Designing a nanobody against a fungal lipase-type domain

A tryptophan in a loop, among leucines, isoleucines, prolines and a phenylalanine, marks this site on the target, a fungal lipase-type domain-containing protein from Agaricomycetes.

Target: MSQYGSTSVTIVGHSLGAAISLLDSIYLPLHLPEDTVFKTITYGLPRVGDKSFADYADANLHLTHINNKEDPIPTLPPTILGYVHPAGEVHIEDSGTWVSCPGQDNPSVDCSTGDATIPLDWSFENHYGPYNGIMIEC

Starting nanobody: QVQLQESGGGLVQAGGSLRLSCKASGISPDFIYETWYRQAPGKERELVALITSLGTSGTVDSVKGRFTISRDNVQNTVYLEMNNLKPEDTAVYYCNAFSLDERRHYWGQGTQVTVSS

Predicted structure:
């Protein structure tokens, strides 16, 4: 909670915890004061729902989901199964540059999740970072 | 060591049917995804169909309604039922299985499907 007189909640998660954080971002406003400001930041977020879920998240949440380099987790479950990411992707390139990726599952080569196929060039080590110089351990 | 072996390919006339099999041998880890890819001459390998360990499946639009993926857990075999085959389905078909625990893909050697007009 903010100490400066506003009711503000930031929800943060990595991997499976990122998926739970996204779900909490939909649930908690129903049970907290309506003037509560929510911001959700995730790292290595897998896909959670279908197009309807992603559209709801886009309309109702302030979500940023950060995908590192060749981390395969944000590409799963694949879109062939009907899963869709909400908007708000930020992709960290091999150089360390953070790139904003507009829309749902942006198909740009500079972004992580927009290909309908399963990418074969994966790095699971990238799932744990670095994120701005910080490694995450499970 | 897990090895994947495709079978069931061959030559078929347009409108015909084939059933591809992908049998896993050896001590098999739990696969979370099992997948069929195909590669036509001069083209990149492309996804065709996917099935999860829970039985949820999907196919790409170009084969939707014609191809069905399934798994027989007793025989440790994944199938691709291909109906109403077209010349554009001509390709080498590869099976793939992904183990999250081992963090790796397993590939078969491929089986040729040729559809004559």
């Amino acid at each position: 909670m903010s100490q400066y007189g506003s009711t503000s909640v930031t929800i943060v998660g990595h991997s499976l915890g990122a998926a739970i954080s996204l779900l909490d971002s939909i649930y908690l406003p129903l049970h907290l004061p309506e003037d509560t400001v929510f911001k959700t930041i995730t790292y290595g977020l897998p896909r959670v729902g279908d197009k309807s879920f992603a559209d709801y998240a886009d309309a109702n949440l302030h979500l940023t989901h950060i995908n590192n380099k060749e981390d395969p987790i944000p590409t799963l479950p694949p879109t062939i199964l009907g899963y869709v990411h909400p908007a708000g992707e930020v992709h960290i390139e091999d150089s360390g540059t953070w790139v904003s990726c507009p829309g749902q599952d942006n198909p740009s080569v500079d972004c992580s999740t927009g290909d309908a196929t399963i990418p074969l060039d994966w790095s699971f080590e990238n799932h744990y970072g670095p994120y701005n110089g910080i490694m995450i351990e499970c | 060591q897990v090895q994947l072996q495709e079978s069931g390919g061959g030559l078929v006339q347009a409108g015909g049917s084939l059933r591809l099999s992908c049998k896993a041998s050896g001590i098999s880890p739990d696969f979370i995804y099992e997948t069929w890819y195909r590669q036509a001459p001069g083209k990149e390998r492309e996804l065709v169909a996917l099935i999860t360990s829970l039985g949820t499946s999907g196919t790409v639009d170009s084969v939707k309604g014609r191809f069905t993926i399934s798994r027989d857990n007793v025989q440790n075999t994944v199938y691709l039922e291909m109906n109403n085959l077209k010349p554009e389905d001509t390709a080498v078909y590869y099976c793939n299985a992904f183990s999250l625990d081992e963090r790796r893909h397993y590939w078969g050697q491929g089986t040729q499907v040729t559809v004559s007009s």

All structures and outcomes here are computed, not measured. Numbering is sequential along each chain.

At the start, binder Y33 in CDR1 rests on target L76 and P78, while L50 in CDR2 covers target I80, L81 and I118. In CDR3, F98 meets the target's tryptophan, W122. Every change below is to the binder, and each variant is compared with the working design, the best so far.

1. Problem: Would ordering L50->P + S57->D + L100->R give me a better binder than I have now? Solution: No, a worse one is predicted. Proline at 50 keeps target I80 and L81 but loses I118, and arginine at 100 in CDR3 gives up leucine's contact with target F124. Less nonpolar contact may be the cause.

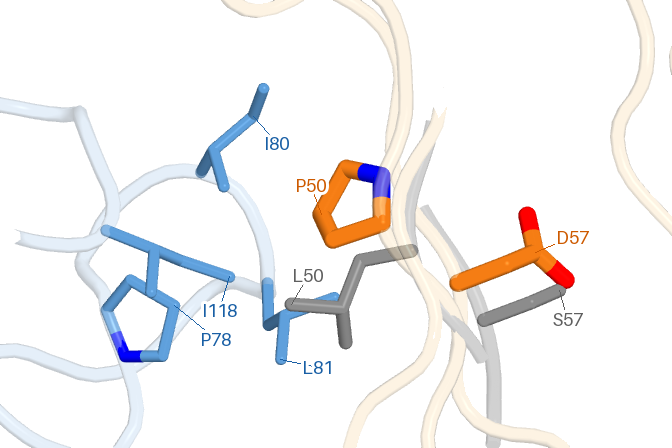
L50->P and S57->D near target I80, L81 and I118, with old side chains gray, new ones orange and target residues blue. Each close-up shows one of several predicted models, with close polar atoms joined by dashes; the text follows the consensus of the predictions, so the two can differ.

2. Problem: Weaker or stronger: the binder with S57->F + G58->V + F98->Y + R103->L? Solution: Weaker, by prediction. F98 and R103 lie against target W122 and F124 in the working design, but the variant cannot be placed reliably, so its contacts offer no explanation.

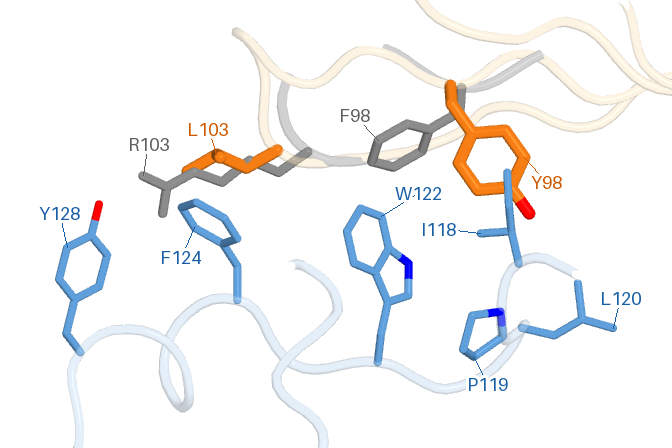
F98->Y and R103->L beside target W122, F124 and Y128.

3. Problem: Would T35->L + L50->H + S57->G + R103->K make a stronger or a weaker candidate? Solution: Much weaker, the modelling suggests, and no dependable binding mode emerges. Polar histidine may be a poor match for target I80, L81 and I118, which binder L50 covers.

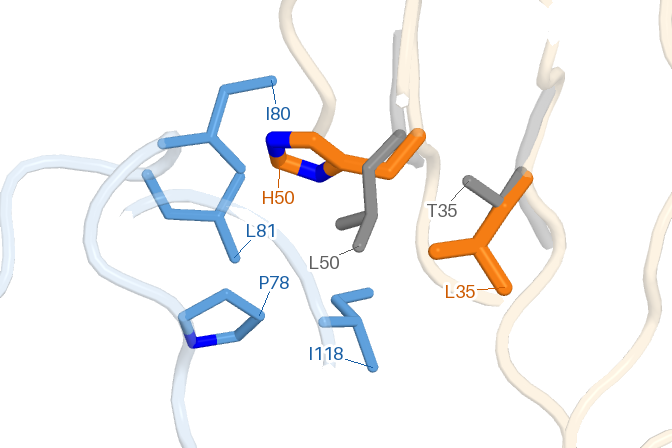
L50->H and T35->L laid onto the earlier pose, near target I80, L81 and I118.

4. Problem: Would D30->Y + G58->A + F98->L + R104->T give me a better binder? Solution: Yes, a better one is predicted. Alanine at 58 in CDR2 rests on target I80, which glycine only grazes. Leucine at 98 keeps target W122, now also met by binder L100 and brushed by T104, while Y30 makes no lasting contact. The added methyl and the refit around the tryptophan may outweigh binder L47 and L50 leaving target I80. All four changes enter the working design.

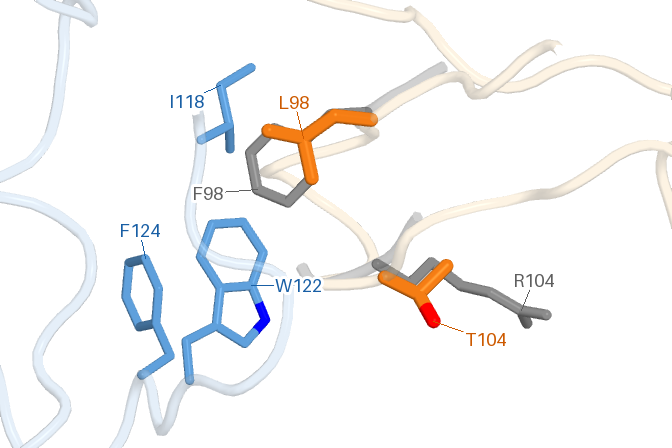
F98->L and R104->T beside target I118, W122 and F124.

5. Problem: Weaker or stronger: the binder with T35->V + L50->T + S57->I? Solution: Far weaker, as computed. Beforehand, L50 covers target L81 and I118, which binder S57 and T35 respectively skim. With no trustworthy structure for the variant, no single change can be blamed.

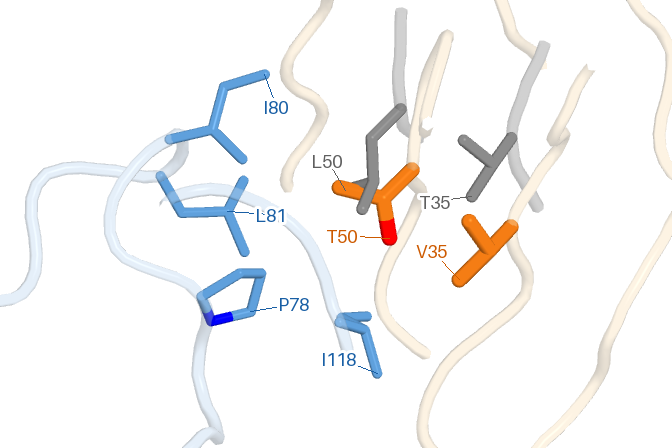
L50->T and T35->V near target I80, L81 and I118.

6. Problem: Would T35->S + T52->I + L98->Q + L100->A make a stronger or a weaker candidate? Solution: Much weaker in prediction, with its placement uncertain. Both leucines touch target W122, and L100 also reaches target L76. A polar glutamine and a small alanine probably cover that greasy surface poorly.

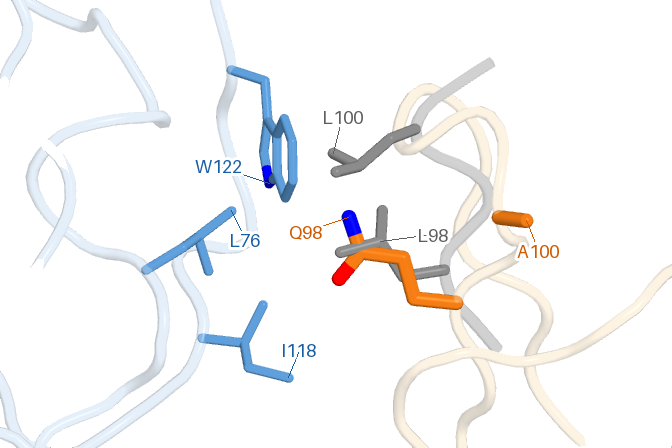
L98->Q and L100->A beside target L76, I118 and W122.

7. Problem: Would ordering Y33->D + S57->T + R103->H give me a better binder? Solution: No, a far worse one is expected, and no convincing complex forms. Y33 spreads over target L76, P78 and I118, where a short, charged aspartate would likely be costly to bury.

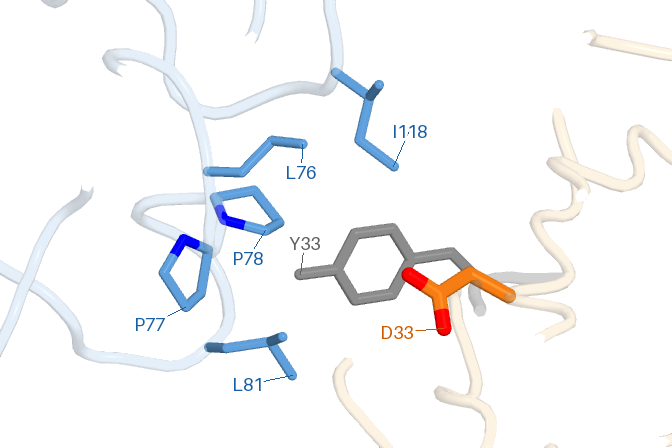
Y33->D laid onto the earlier pose, near target L76, P78 and I118.

8. Problem: Weaker or stronger: the binder with L50->T + T52->D + H105->S? Solution: Stronger, by prediction. The nanobody shifts, and position 50 trades target I118 for I80 while keeping L81. Position 52 leaves target L81, and serine at 105 gives up histidine's hydrogen bond to the target P119 backbone and its contacts with L120 and W122. In return, binder Y33 gains target P77 and L81, and framework Y37 takes over target I118. The new seating may explain the gain, and since L50->T also appears in variant 5, its company seems to matter. All three changes join the working design.

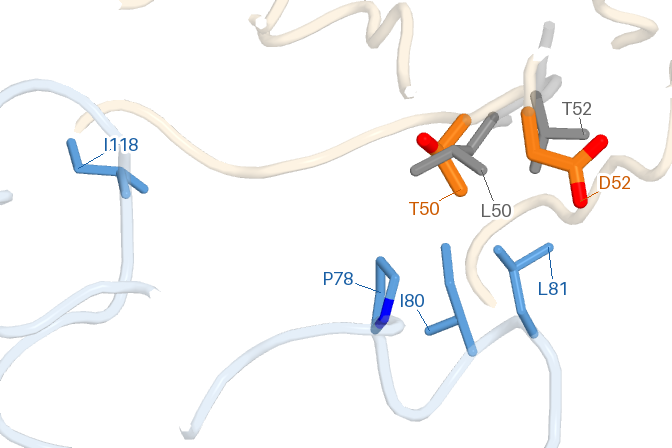
L50->T and T52->D near target I80, L81 and I118.

9. Problem: Would Y33->W + T56->D + L98->I + S105->D make a stronger or a weaker candidate? Solution: Much weaker, as modelled. The binder moves, with tryptophan at 33 reaching target P46 and I73 but leaving P78 and L81. Isoleucine at 98 loses target L76. The larger ring may pull the nanobody out of a better fit.

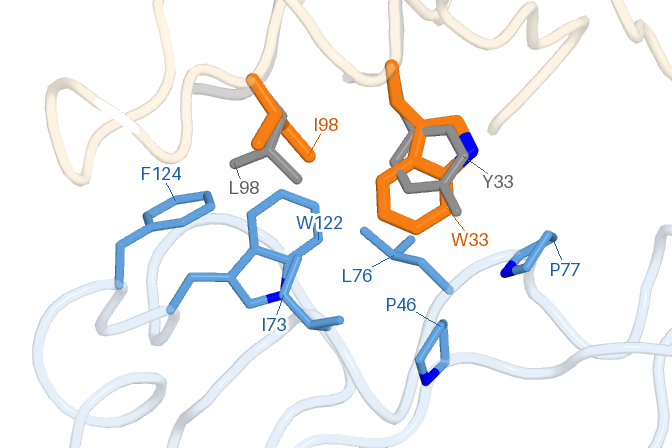
Y33->W and L98->I near target I73, L76 and W122, with the old binder laid onto the new pose.

10. Problem: Would T56->N + S57->M + L100->W give me a better binder? Solution: No, a far worse one is predicted. Tryptophan presses on target I73 and F124, which L100 only brushes, but binder L98 loses target L76 and binder R103 no longer lies against target Y128. Bulk here may unsettle its neighbours.

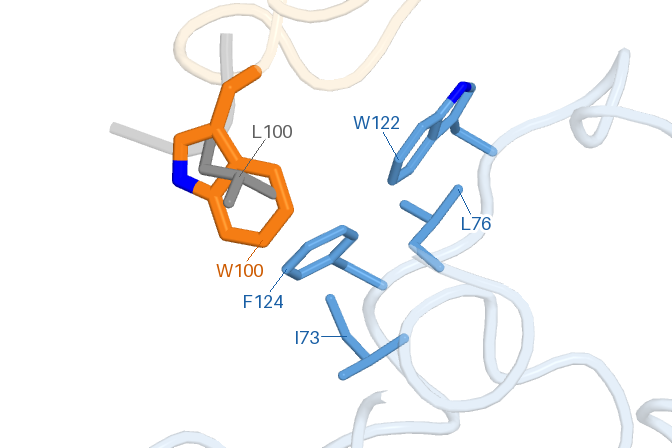
L100->W beside target I73, L76 and F124.

11. Problem: Weaker or stronger: the binder with T50->D + T56->M + N96->E + L100->Y? Solution: Far weaker, as computed, with no reliable placement. T50 sits on target I80 and L81, and N96 in CDR3 on target P119. Neither spot offers a partner for a negative charge, which may account for the drop.

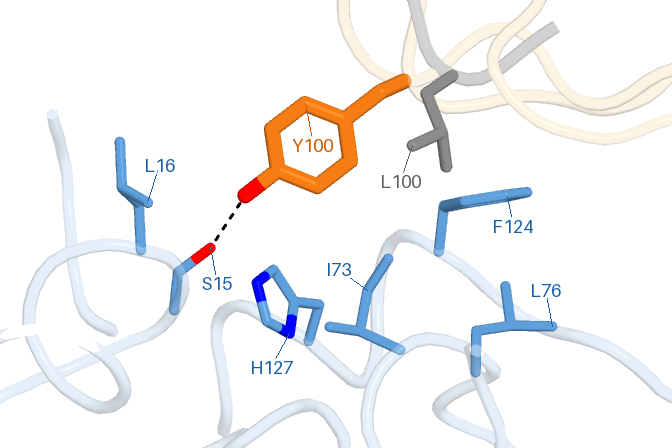
L100->Y near target I73, L76, F124 and H127.

12. Problem: Would Y33->R + L100->F + R103->Q + T104->I make a stronger or a weaker candidate? Solution: Much weaker in prediction, and its position is unresolved. R103 lies along target F124 and Y128, hydrogen-bonds to the latter and forms a salt bridge with target E137. Glutamine cannot keep that charge pair, and arginine at 33 probably suits its nonpolar surroundings badly.

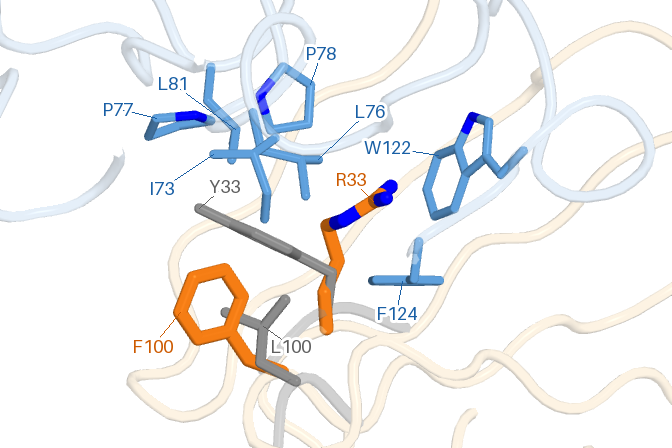
Y33->R and L100->F laid onto the earlier pose, near target L76, P78 and F124.

13. Problem: Would ordering Y30->H + T50->L + S53->I + T56->E give me a better binder? Solution: No, a far worse one is expected. Leucine at 50 gains target P78 and I118 but loses I80, while binder Y33 leaves target L81 and binder Y37 swaps target I118 and P119 for L120. The longer side chain may disturb the current seating. Positions 30 and 53 still make no lasting contact.

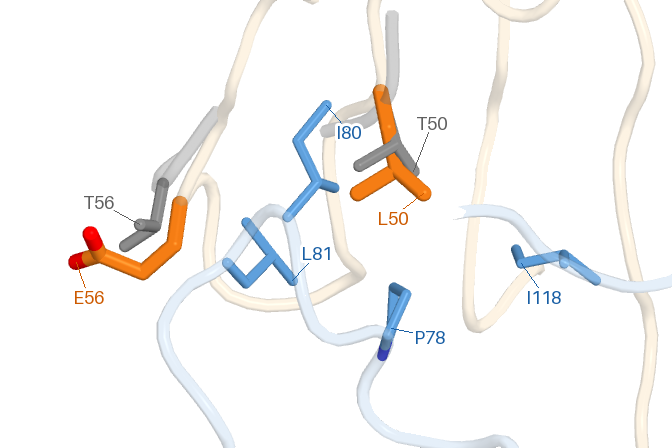
T50->L and T56->E near target P78, I80, L81 and I118.

14. Problem: Weaker or stronger: the binder with N96->K + L98->R + S105->Q? Solution: Far weaker, by prediction, with no credible binding mode. L98 nestles among target L76, W122 and F124, and N96 meets target P119. Long, positively charged side chains are probably hard to accommodate there.

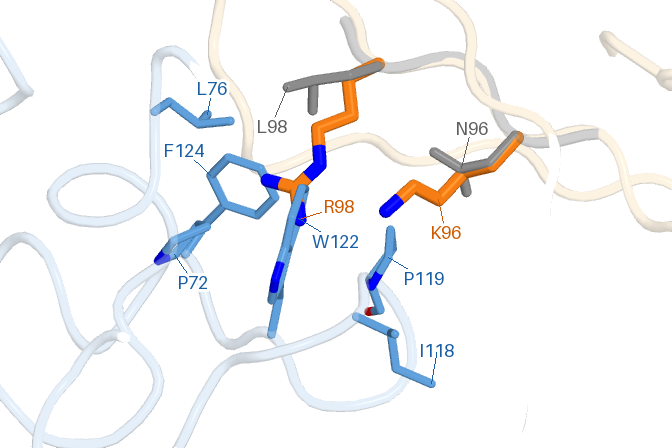
L98->R and N96->K laid onto the earlier pose, near target L76, P119, W122 and F124.

15. Problem: Would T56->E + A58->G + S105->H make a stronger or a weaker candidate? Solution: Weaker, the modelling suggests. Histidine regains target L120 and the hydrogen bond to the P119 backbone. However, glycine only skims target I80, and the binder's Y37 and R45 lose their hold on target I118, P119 and L120. The restored bond apparently does not repay those losses.

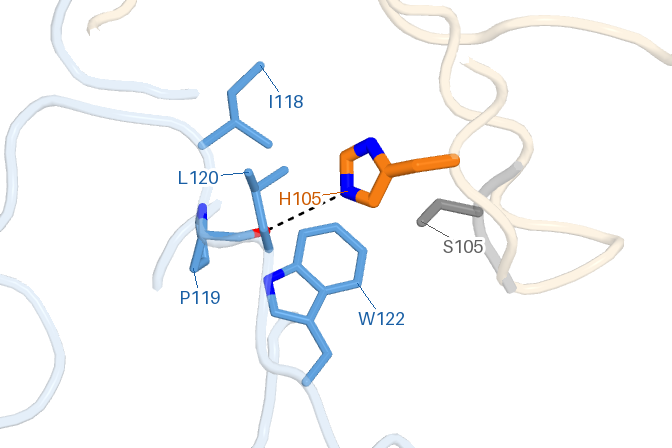
S105->H beside target P119, L120 and W122.

16. Problem: Would T56->D + S57->L + L98->W + T104->P give me a better binder? Solution: No, a far worse one is predicted. Tryptophan meets target L76, W122 and F124 just as leucine does, and the other changed residues remain peripheral. Yet binder R45, T50 and R103 lose target L120, I80 and F124 respectively, perhaps because the big ring or the rigid proline alters the fit.

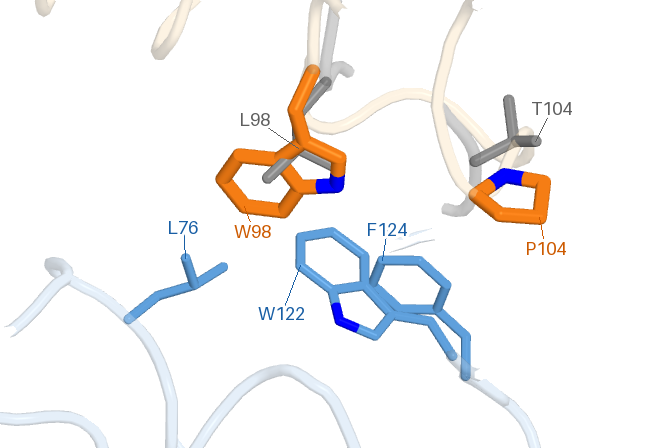
L98->W and T104->P beside target L76, W122 and F124.

17. Problem: Weaker or stronger: the binder with Y33->K + L98->A + R103->K? Solution: Far weaker, as computed, and it cannot be placed with confidence. It gives up the ring on target L76 to P78 and most of the side chain against target W122. Keeping a positive charge for target E137 seems insufficient to compensate.

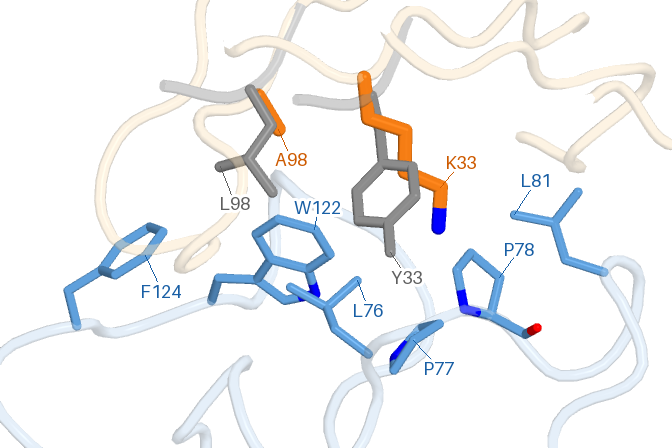
Y33->K and L98->A laid onto the earlier pose, near target L76, P78 and W122.

18. Problem: Would Y33->W + A58->V + N96->Q + R103->I make a stronger or a weaker candidate? Solution: Much weaker in prediction, with no dependable structure. Isoleucine cannot make arginine's polar bonds to target Y128 and E137, and the other three changes enlarge side chains already touching the target, possibly crowding it.

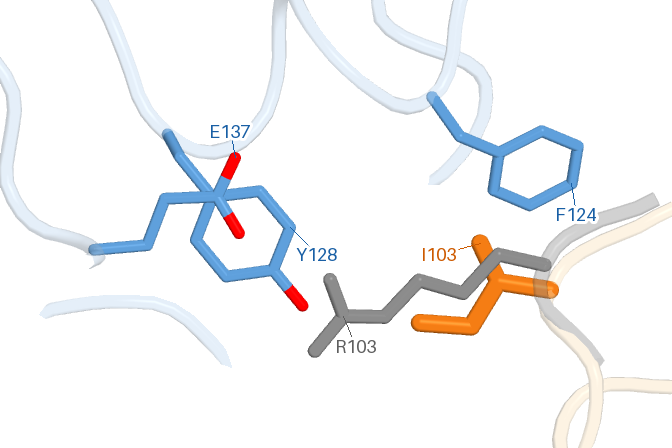
R103->I laid onto the earlier pose, near target F124, Y128 and E137.

The best design is variant 8, carrying D30->Y + L50->T + T52->D + G58->A + F98->L + R104->T + H105->S. It is predicted to bind far better than the starting nanobody, with moderate confidence in the modelled interface.

Final design: QVQLQESGGGLVQAGGSLRLSCKASGISPYFIYETWYRQAPGKERELVATIDSLGTSATVDSVKGRFTISRDNVQNTVYLEMNNLKPEDTAVYYCNALSLDERTSYWGQGTQVTVSS

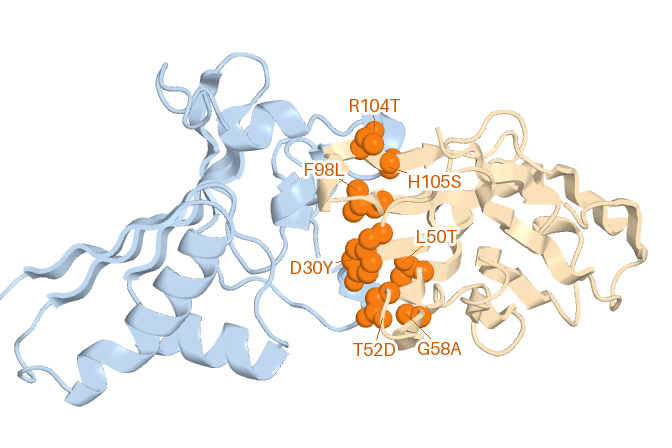
The final complex, with the target pale blue, the binder pale orange and side chains that differ from the start as orange spheres.

For this target, the predictions favor closely fitted nonpolar contact with a charge pair alongside. On the binder, that means tyrosine at 33 across target L76, P77, P78 and L81, leucine at 98 against target L76, W122 and F124, and arginine at 103 for target Y128 and E137. Small, uncharged T50 and A58 suit target I80, and N96 suits target P119. The unchanged framework residues Y37, R45, L47 and W107 complete the interface.

The predictions disfavor charge at binder positions 33, 50, 96 and 98, tryptophan at 33, 98 or 100, and every tested replacement of R103. Because the changes always come in groups, each of these preferences is an inference.